# Mutating a minibinder against a cupin

The target was a cupin from Alphaproteobacteria, possibly a single domain of the full protein.

Target sequence: MSKKSDFNENSVLKTNLSSAEVLLENESTRITYHHIKPGQETGWHRHDKNYVAYHLKSGNLIHQDSDGSSGTIKSESGKASFYDVGNGFDHNAINVGEEDIIALEIEYKK

Starting binder sequence: DEDDDDDEDEREFIKAVLEAVQDYYDRNRDSSASDADILAALRSTLSSVDAEMEARRRRRRRH

Predicted starting complex, target first:
């Protein structure tokens, strides 16, 4: 449904970014709480540490990767998923559903 | 051997974290608490989990 406006990236950016708050960080682990409302996106960011994603409230995300790949991720509430990031990757995730998504990212700092 | 113990400690910690956060969320999913209040409560809860897990690790290392 996005149309009109020649350039509206800045207006989308002002209201479109999800919130992320660190809940805890110790020597081995960083835990971040993400709240992604409908239409919001995480913004492009880099994962260079392996991590667990755990959704408290599920929804539908579009995942975009810096290598040009993209896809839809159907999150499942109450499921922990481990991600081996290798040498690291940049990505963005967009909430394309109609419900808030609430997720934890638990990063291994080792 | 030491790496195996560290993996178990991290797995135990992550399990405790997920259980504490899920429990708080389930008890408060219908509440009118603000996002700021929820985050403050989660930060306090996880700080306590972190301190308890560290204390358990220190006791195991002492025998």
């Amino acid at each position: 449904m996005s149309k009109k406006s020649d350039f509206n990236e800045n207006s989308v950016l002002k209201t479109n970014l999800s919130s992320a708050e660190v809940l805890l960080e110790n020597e081995s682990t960083r835990i971040t709480y993400h709240h992604i409302k409908p239409g919001q996106e995480t913004g492009w960011h880099r994962h260079d540490k392996n991590y667990v994603a755990y959704h408290l409230k599920s929804g539908n995300l579009i995942h975009q990767d810096s290598d040009g790949s993209s896809g839809t991720i159907k999150s499942e509430s109450g499921k922990a998923s481990f991600y081996d990031v290798g040498n690291g990757f940049d990505h963005n995730a967009i909430n394309v559903g109609e419900e808030d998504i609430i997720a934890l990212e638990i990063e291994y700092k080792k | 051997d030491e790496d195996d113990d560290d993996d178990e400690d991290e797995r135990e910690f992550i399990k405790a974290v997920l259980e504490a956060v899920q429990d708080y969320y389930d008890r408060n999913r219908d509440s009118s608490a603000s996002d700021a209040d929820i985050l403050a409560a989660l930060r306090s809860t996880l700080s306590s989990v972190d301190a308890e897990m560290e204390a358990r690790r220190r006791r195991r290392r002492r025998h």

All structures and binding outcomes below were predicted by computation rather than measured.

Mutant 1. E10Q removed the charge from a glutamate in the binder's first helix that rested against target Y108. The variant was predicted to bind about as strongly as the starting design and was not kept. Q10 stayed against Y108, touched target S28, and formed hydrogen bonds to target T29 and the S28 backbone, while binder D35 gained contact with target H35. The two side chains are similar in size and both polar, which may explain why either served.

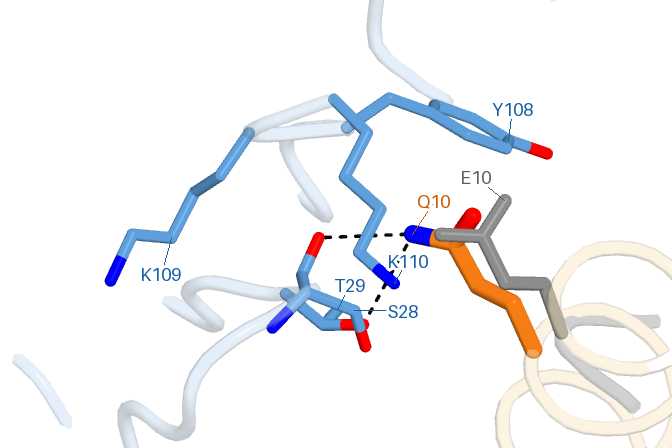
E10Q near target S28, T29, Y108, K109 and K110, with the old side chain in gray, the new one in orange and target residues in blue. The close-ups each come from a single predicted structure, whose polar contacts are dashed; the discussion ignores those that don't recur across predictions.

Mutant 2. I38V shortened a residue in the binder's second helix that only grazed target Y33. The mutation was predicted to spare affinity for the target, and the starting design stayed in place. Although smaller, V38 settled against Y33. Both residues are branched and hydrophobic, so the extra carbon of isoleucine apparently contributed little.

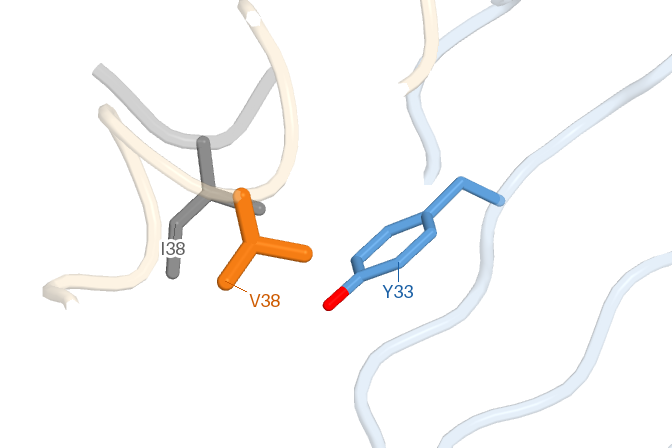
I38V beside target Y33.

Mutant 3. R43W replaced a second-helix arginine that formed a salt bridge with target E21, donated a hydrogen bond to the target V22 backbone and lay against target L23. The predicted effect on binding was strongly negative, and the mutant was discarded. It could not be placed on the target with confidence. Arginine offers a flexible stalk and a charged tip, and a rigid, neutral tryptophan probably could not reproduce that combination.

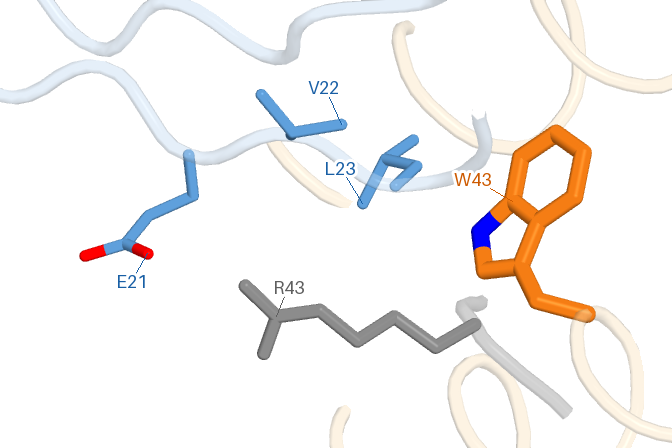
R43W laid onto the earlier design's pose, near target E21, V22 and L23.

Mutant 4. F13Q/I38V combined a first-helix change with the valine already tried beside target Y33. Binder F13 had covered target L24, T29 and I31. Predicted affinity was far lower than for the starting design, so the pair was dropped. No reliable binding arrangement emerged. Because I38V alone had been tolerated, F13Q was the likely cause: a polar amide is a poor substitute for an aromatic ring on a largely hydrophobic patch.

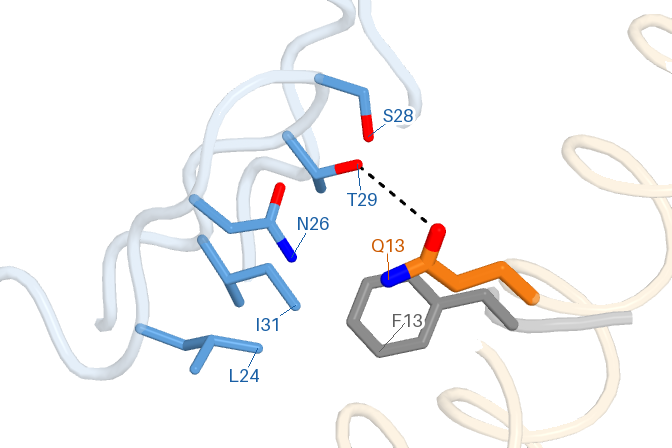
F13Q near target L24, N26, S28, T29 and I31.

Mutant 5. E10L/F13S changed the binder glutamate beside target Y108 and the phenylalanine over target L24, T29 and I31. This variant was expected to bind far less strongly than the starting design and was set aside. Its position on the target was again uncertain. A small, polar serine would leave the hydrophobic patch uncovered, in keeping with the previous mutant. However, leucine also removed the side-chain hydrogen bonding available at position 10, and neither mutation was tried alone.

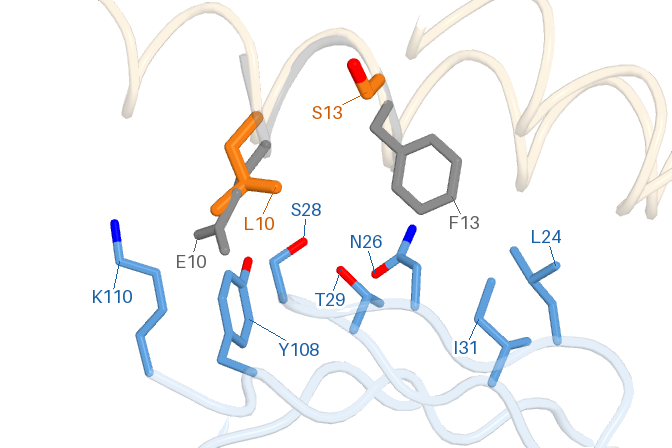
E10L/F13S laid onto the earlier design's pose, near target L24, N26, S28, T29, I31, Y108 and K110.

Mutant 6. V21W/Y25M altered neighboring turns of the first helix, where binder V21 touched target L56 and L104 and binder Y25 touched L56. The mutations were predicted to compromise affinity severely and were not retained. The modelling gave no dependable complex. Tryptophan may have been too large for the space valine occupied, or methionine may have lacked the broad face of tyrosine. The two effects could not be separated.

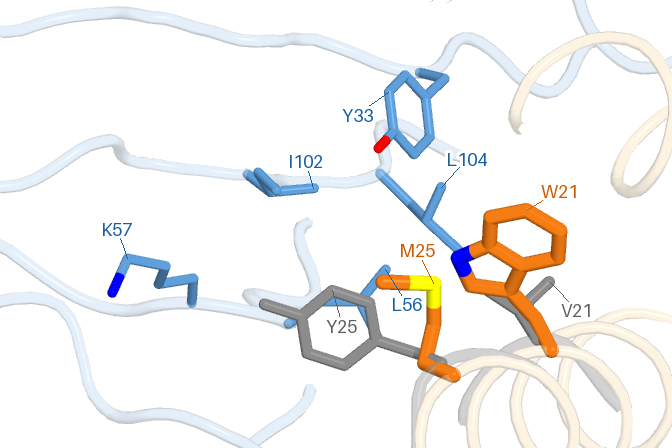
V21W/Y25M laid onto the earlier design's pose, near target Y33, L56, K57, I102 and L104.

Mutant 7. D4E lengthened an acidic residue near the binder's N terminus that had no lasting contact with the target. The computed effect on binding was roughly neutral, and the starting design remained the best so far. E4 made no consistent contact either. Keeping the same charge at a position away from the interface presumably changed little.

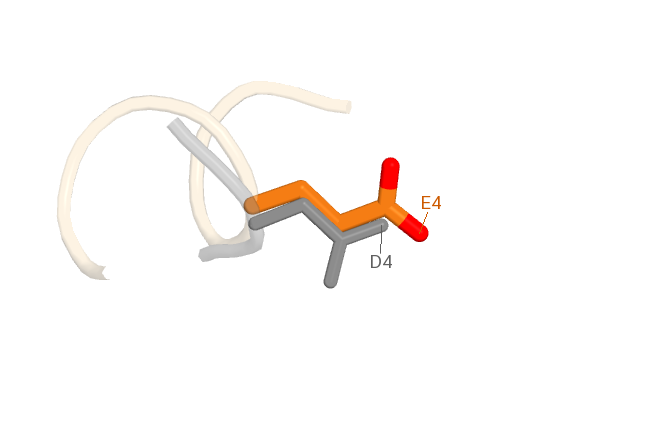
D4E, with no target residue close enough to be drawn.

Mutant 8. L39K put a positive charge in the second helix, where leucine had lain against target E21 and Y33. Predicted affinity was higher than for the starting design, and this became the best design so far. K39 kept both contacts, reached target L23 and formed a salt bridge with E21. Lysine probably suited this mixed surface because its hydrocarbon stalk could stand in for leucine while its tip paired with the acid. The first helix also adjusted: binder E10 gained target S28, and binder V21 and Y25 gained target Y54. Meanwhile, binder F13, L18 and V21 lost touch with target I31, Y54 and L56, respectively.

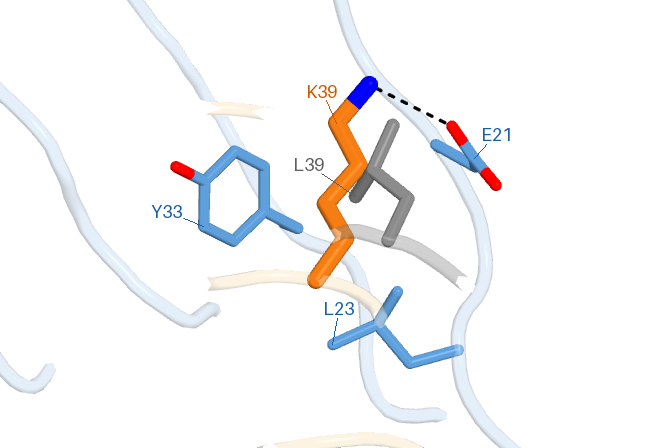
L39K near target E21, L23 and Y33.

Mutant 9. L42A/R43M was made on the L39K design. Binder L42 had nestled among target L23, Y33 and L104, while R43 bonded to target E21 and the V22 backbone and leaned on L23. The variant was predicted to bind much less strongly than the best design so far and was rejected. No trustworthy pose was found. Alanine could have left a cavity, and methionine, like tryptophan before it, could not form the salt bridge. Either loss might have been enough.

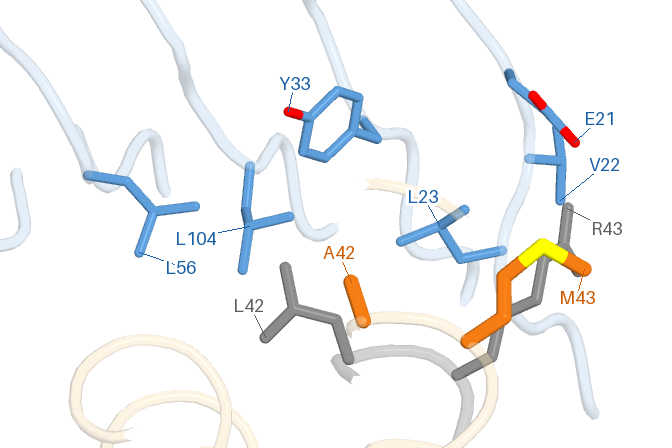
L42A/R43M near target E21, V22, L23, Y33, L56 and L104.

Mutant 10. D35T replaced a second-helix aspartate that touched and hydrogen-bonded to target Y33 and H35. The mutation was expected to leave affinity about unchanged and was not carried forward. T35 touched target H35 and I102 and bonded to Y33 through its own backbone. Elsewhere, binder E10 gained target K110 and binder L42 gained target L56, but binder I38 lost Y33, and L42 and R43 lost their packing against target L23. These gains and losses may have roughly cancelled.

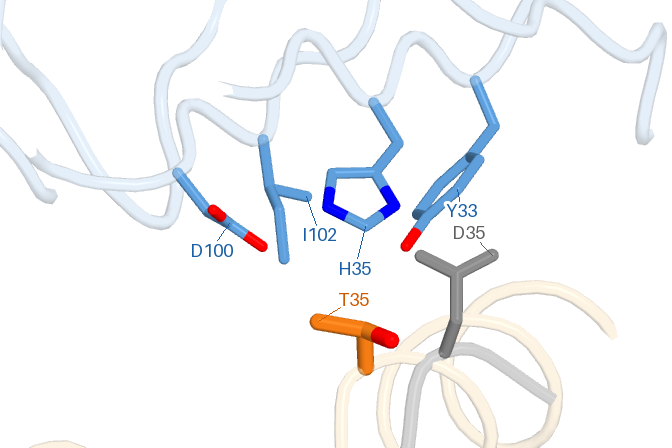
D35T near target Y33, H35, D100 and I102.

Mutant 11. D6P/I38F changed a first-helix aspartate that brushed target K110 and the isoleucine that now rested on target Y33. The predicted effect on binding was negative, so the L39K design was retained. P6 had no persistent target contact, whereas F38 touched both Y33 and target L56. Binder E10 gained hydrogen bonds to target S28 and T29, and binder L18 regained target Y54. However, binder V21 and Y25 lost Y54, and Y25 also lost target S77. The larger ring may have displaced the first helix, or proline may have disturbed that helix's start.

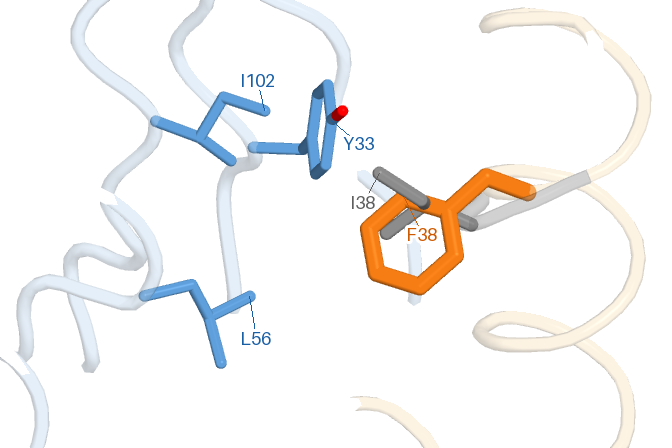
I38F near target Y33, L56 and I102.

Mutant 12. F13Y/D50I added a hydroxyl to the binder ring lying on target L24 and T29, and replaced a second-helix aspartate that touched L24 and hydrogen-bonded to target N26. Modelled affinity was lower than for the best design so far, and neither mutation was kept. Y13 touched target S28 instead of L24 and T29, while I50 kept L24 but lost the hydrogen bond. Other contacts shifted too, including a move of binder L18 from target I106 to A80. Weaker cover of the hydrophobic patch and the missing bond to N26 were both plausible causes.

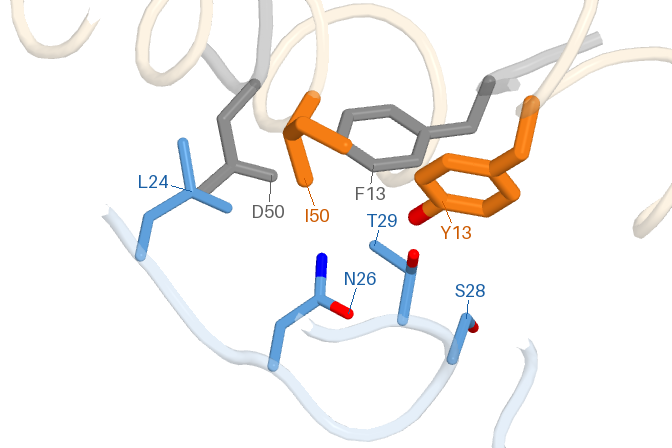
F13Y/D50I near target L24, N26, S28 and T29.

Mutant 13. D1S/D7A removed negative charges from the binder's N-terminal residue and the early part of its first helix, neither of which made steady contact with the target. The variant was predicted to bind more strongly, and it became the best design so far, with both mutations joining L39K. S1 and A7 also stayed clear of the target, and the only new contact was between binder E10 and target K110. The contacts therefore explained little. Less repulsion within this very acidic stretch, or alanine's preference for helices, may have steadied the binder, but neither mutation was isolated.

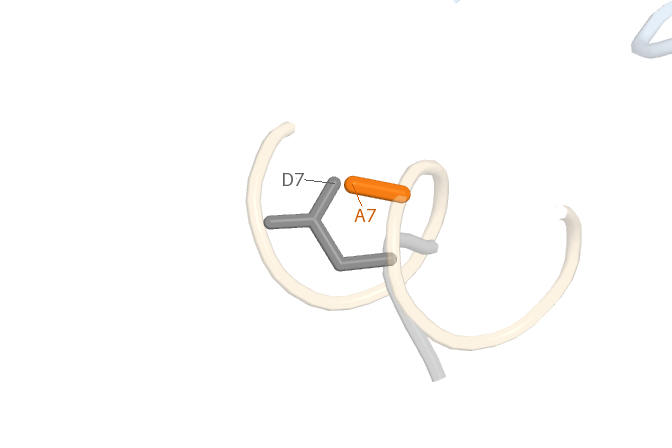
D7A, with no target residue close enough to be drawn.

Mutant 14. V17M, made on the D1S/D7A/L39K design, lengthened a first-helix residue that sat against target I31. The mutation was predicted to reduce affinity sharply and was discarded. M17 still touched I31, so the contacts did not account for the drop. One possibility is that the site fitted a compact valine and the longer side chain crowded it.

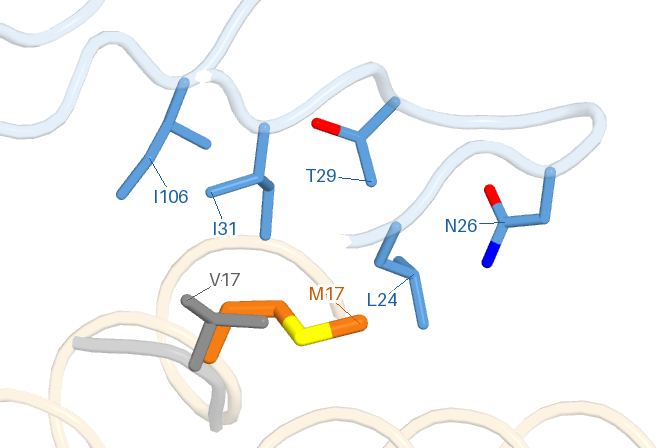
V17M near target L24, N26, T29, I31 and I106.

Mutant 15. Q22G removed a first-helix side chain that lay against target Y54 and hydrogen-bonded to it. The predicted effect on binding was about neutral, and the best design so far was unchanged. G22 only skimmed Y54, and binder L18 lost contact with target V52 and I106. The hydrogen bond was apparently dispensable, perhaps because water could satisfy the same groups.

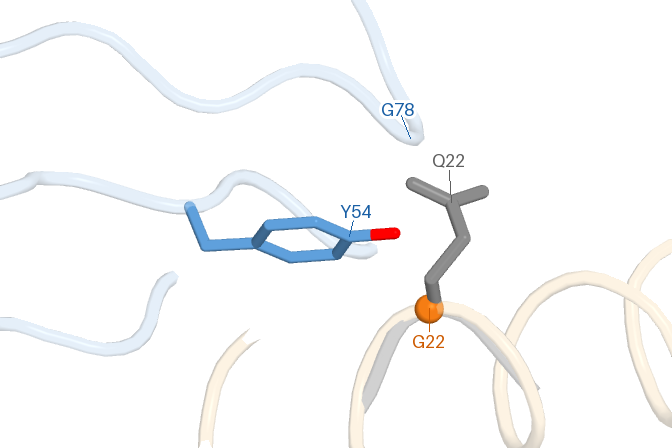
Q22G near target Y54 and G78.

Mutant 16. E10Q/Q22G paired two mutations previously tried separately. Binder E10 now touched target S28, Y108 and K110 and bonded to the backbone of target K109 and K110, while binder Q22 bonded to target Y54. Predicted affinity was similar to that of the best design so far, and the pair was not adopted. Q10 stayed against S28 and Y108 but bonded to the S28 backbone instead. G22 hardly reached Y54, and binder L18 gained target A80. Position 10 seemed able to trade one polar partner for another at little cost.

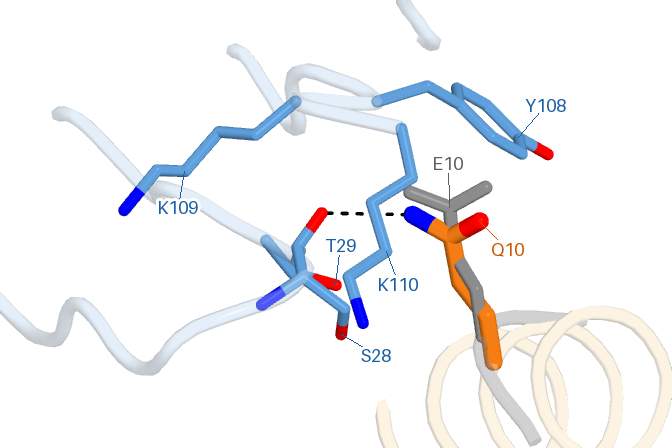
E10Q near target S28, T29, Y108, K109 and K110.

The best design overall was D1S/D7A/L39K. It had a confidently modelled interface and was predicted to bind far better than the starting design.

Final binder sequence: SEDDDDAEDEREFIKAVLEAVQDYYDRNRDSSASDADIKAALRSTLSSVDAEMEARRRRRRRH

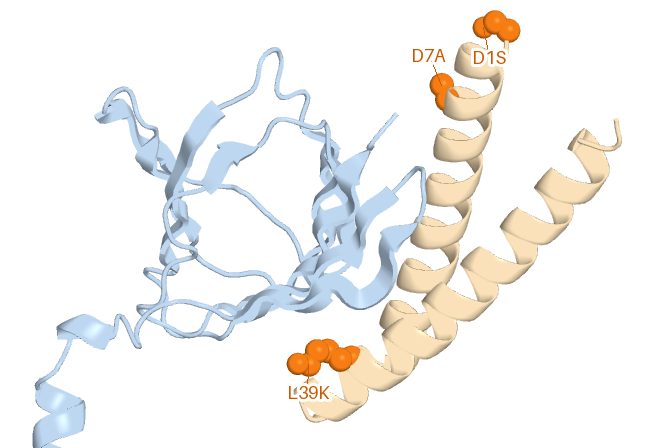
The final complex, with the target in pale blue, the binder in pale orange and side chains that differ from the start as orange spheres.

The predictions favored a binder that laid hydrophobic side chains from two helices across the target's strands. On the first helix, they favored phenylalanine at position 13 over target L24 and T29, and a compact valine at position 17 against target I31. Binder I14, L18 and L46 added to this packing but were never varied. Binder V21, Y25 and L42 covered the region around target Y54, L56 and L104, although they were only changed in double mutants.

On the second helix, the predictions favored long, positively charged residues near target E21, with K39 and R43 both forming salt bridges and lying against target L23. Position 38 accepted isoleucine or valine, and D50 supplied a hydrogen bond to target N26. Binder positions 10, 22 and 35 tolerated the single mutations tried, and a less acidic N terminus was preferred.

The changes to avoid, on these predictions, were loss of R43, polar replacements for F13 and a longer side chain at position 17. Bulky rings at positions 21 and 38, alanine at 42, isoleucine at 50 and proline at 6 were also suspect, though each appeared only alongside another mutation.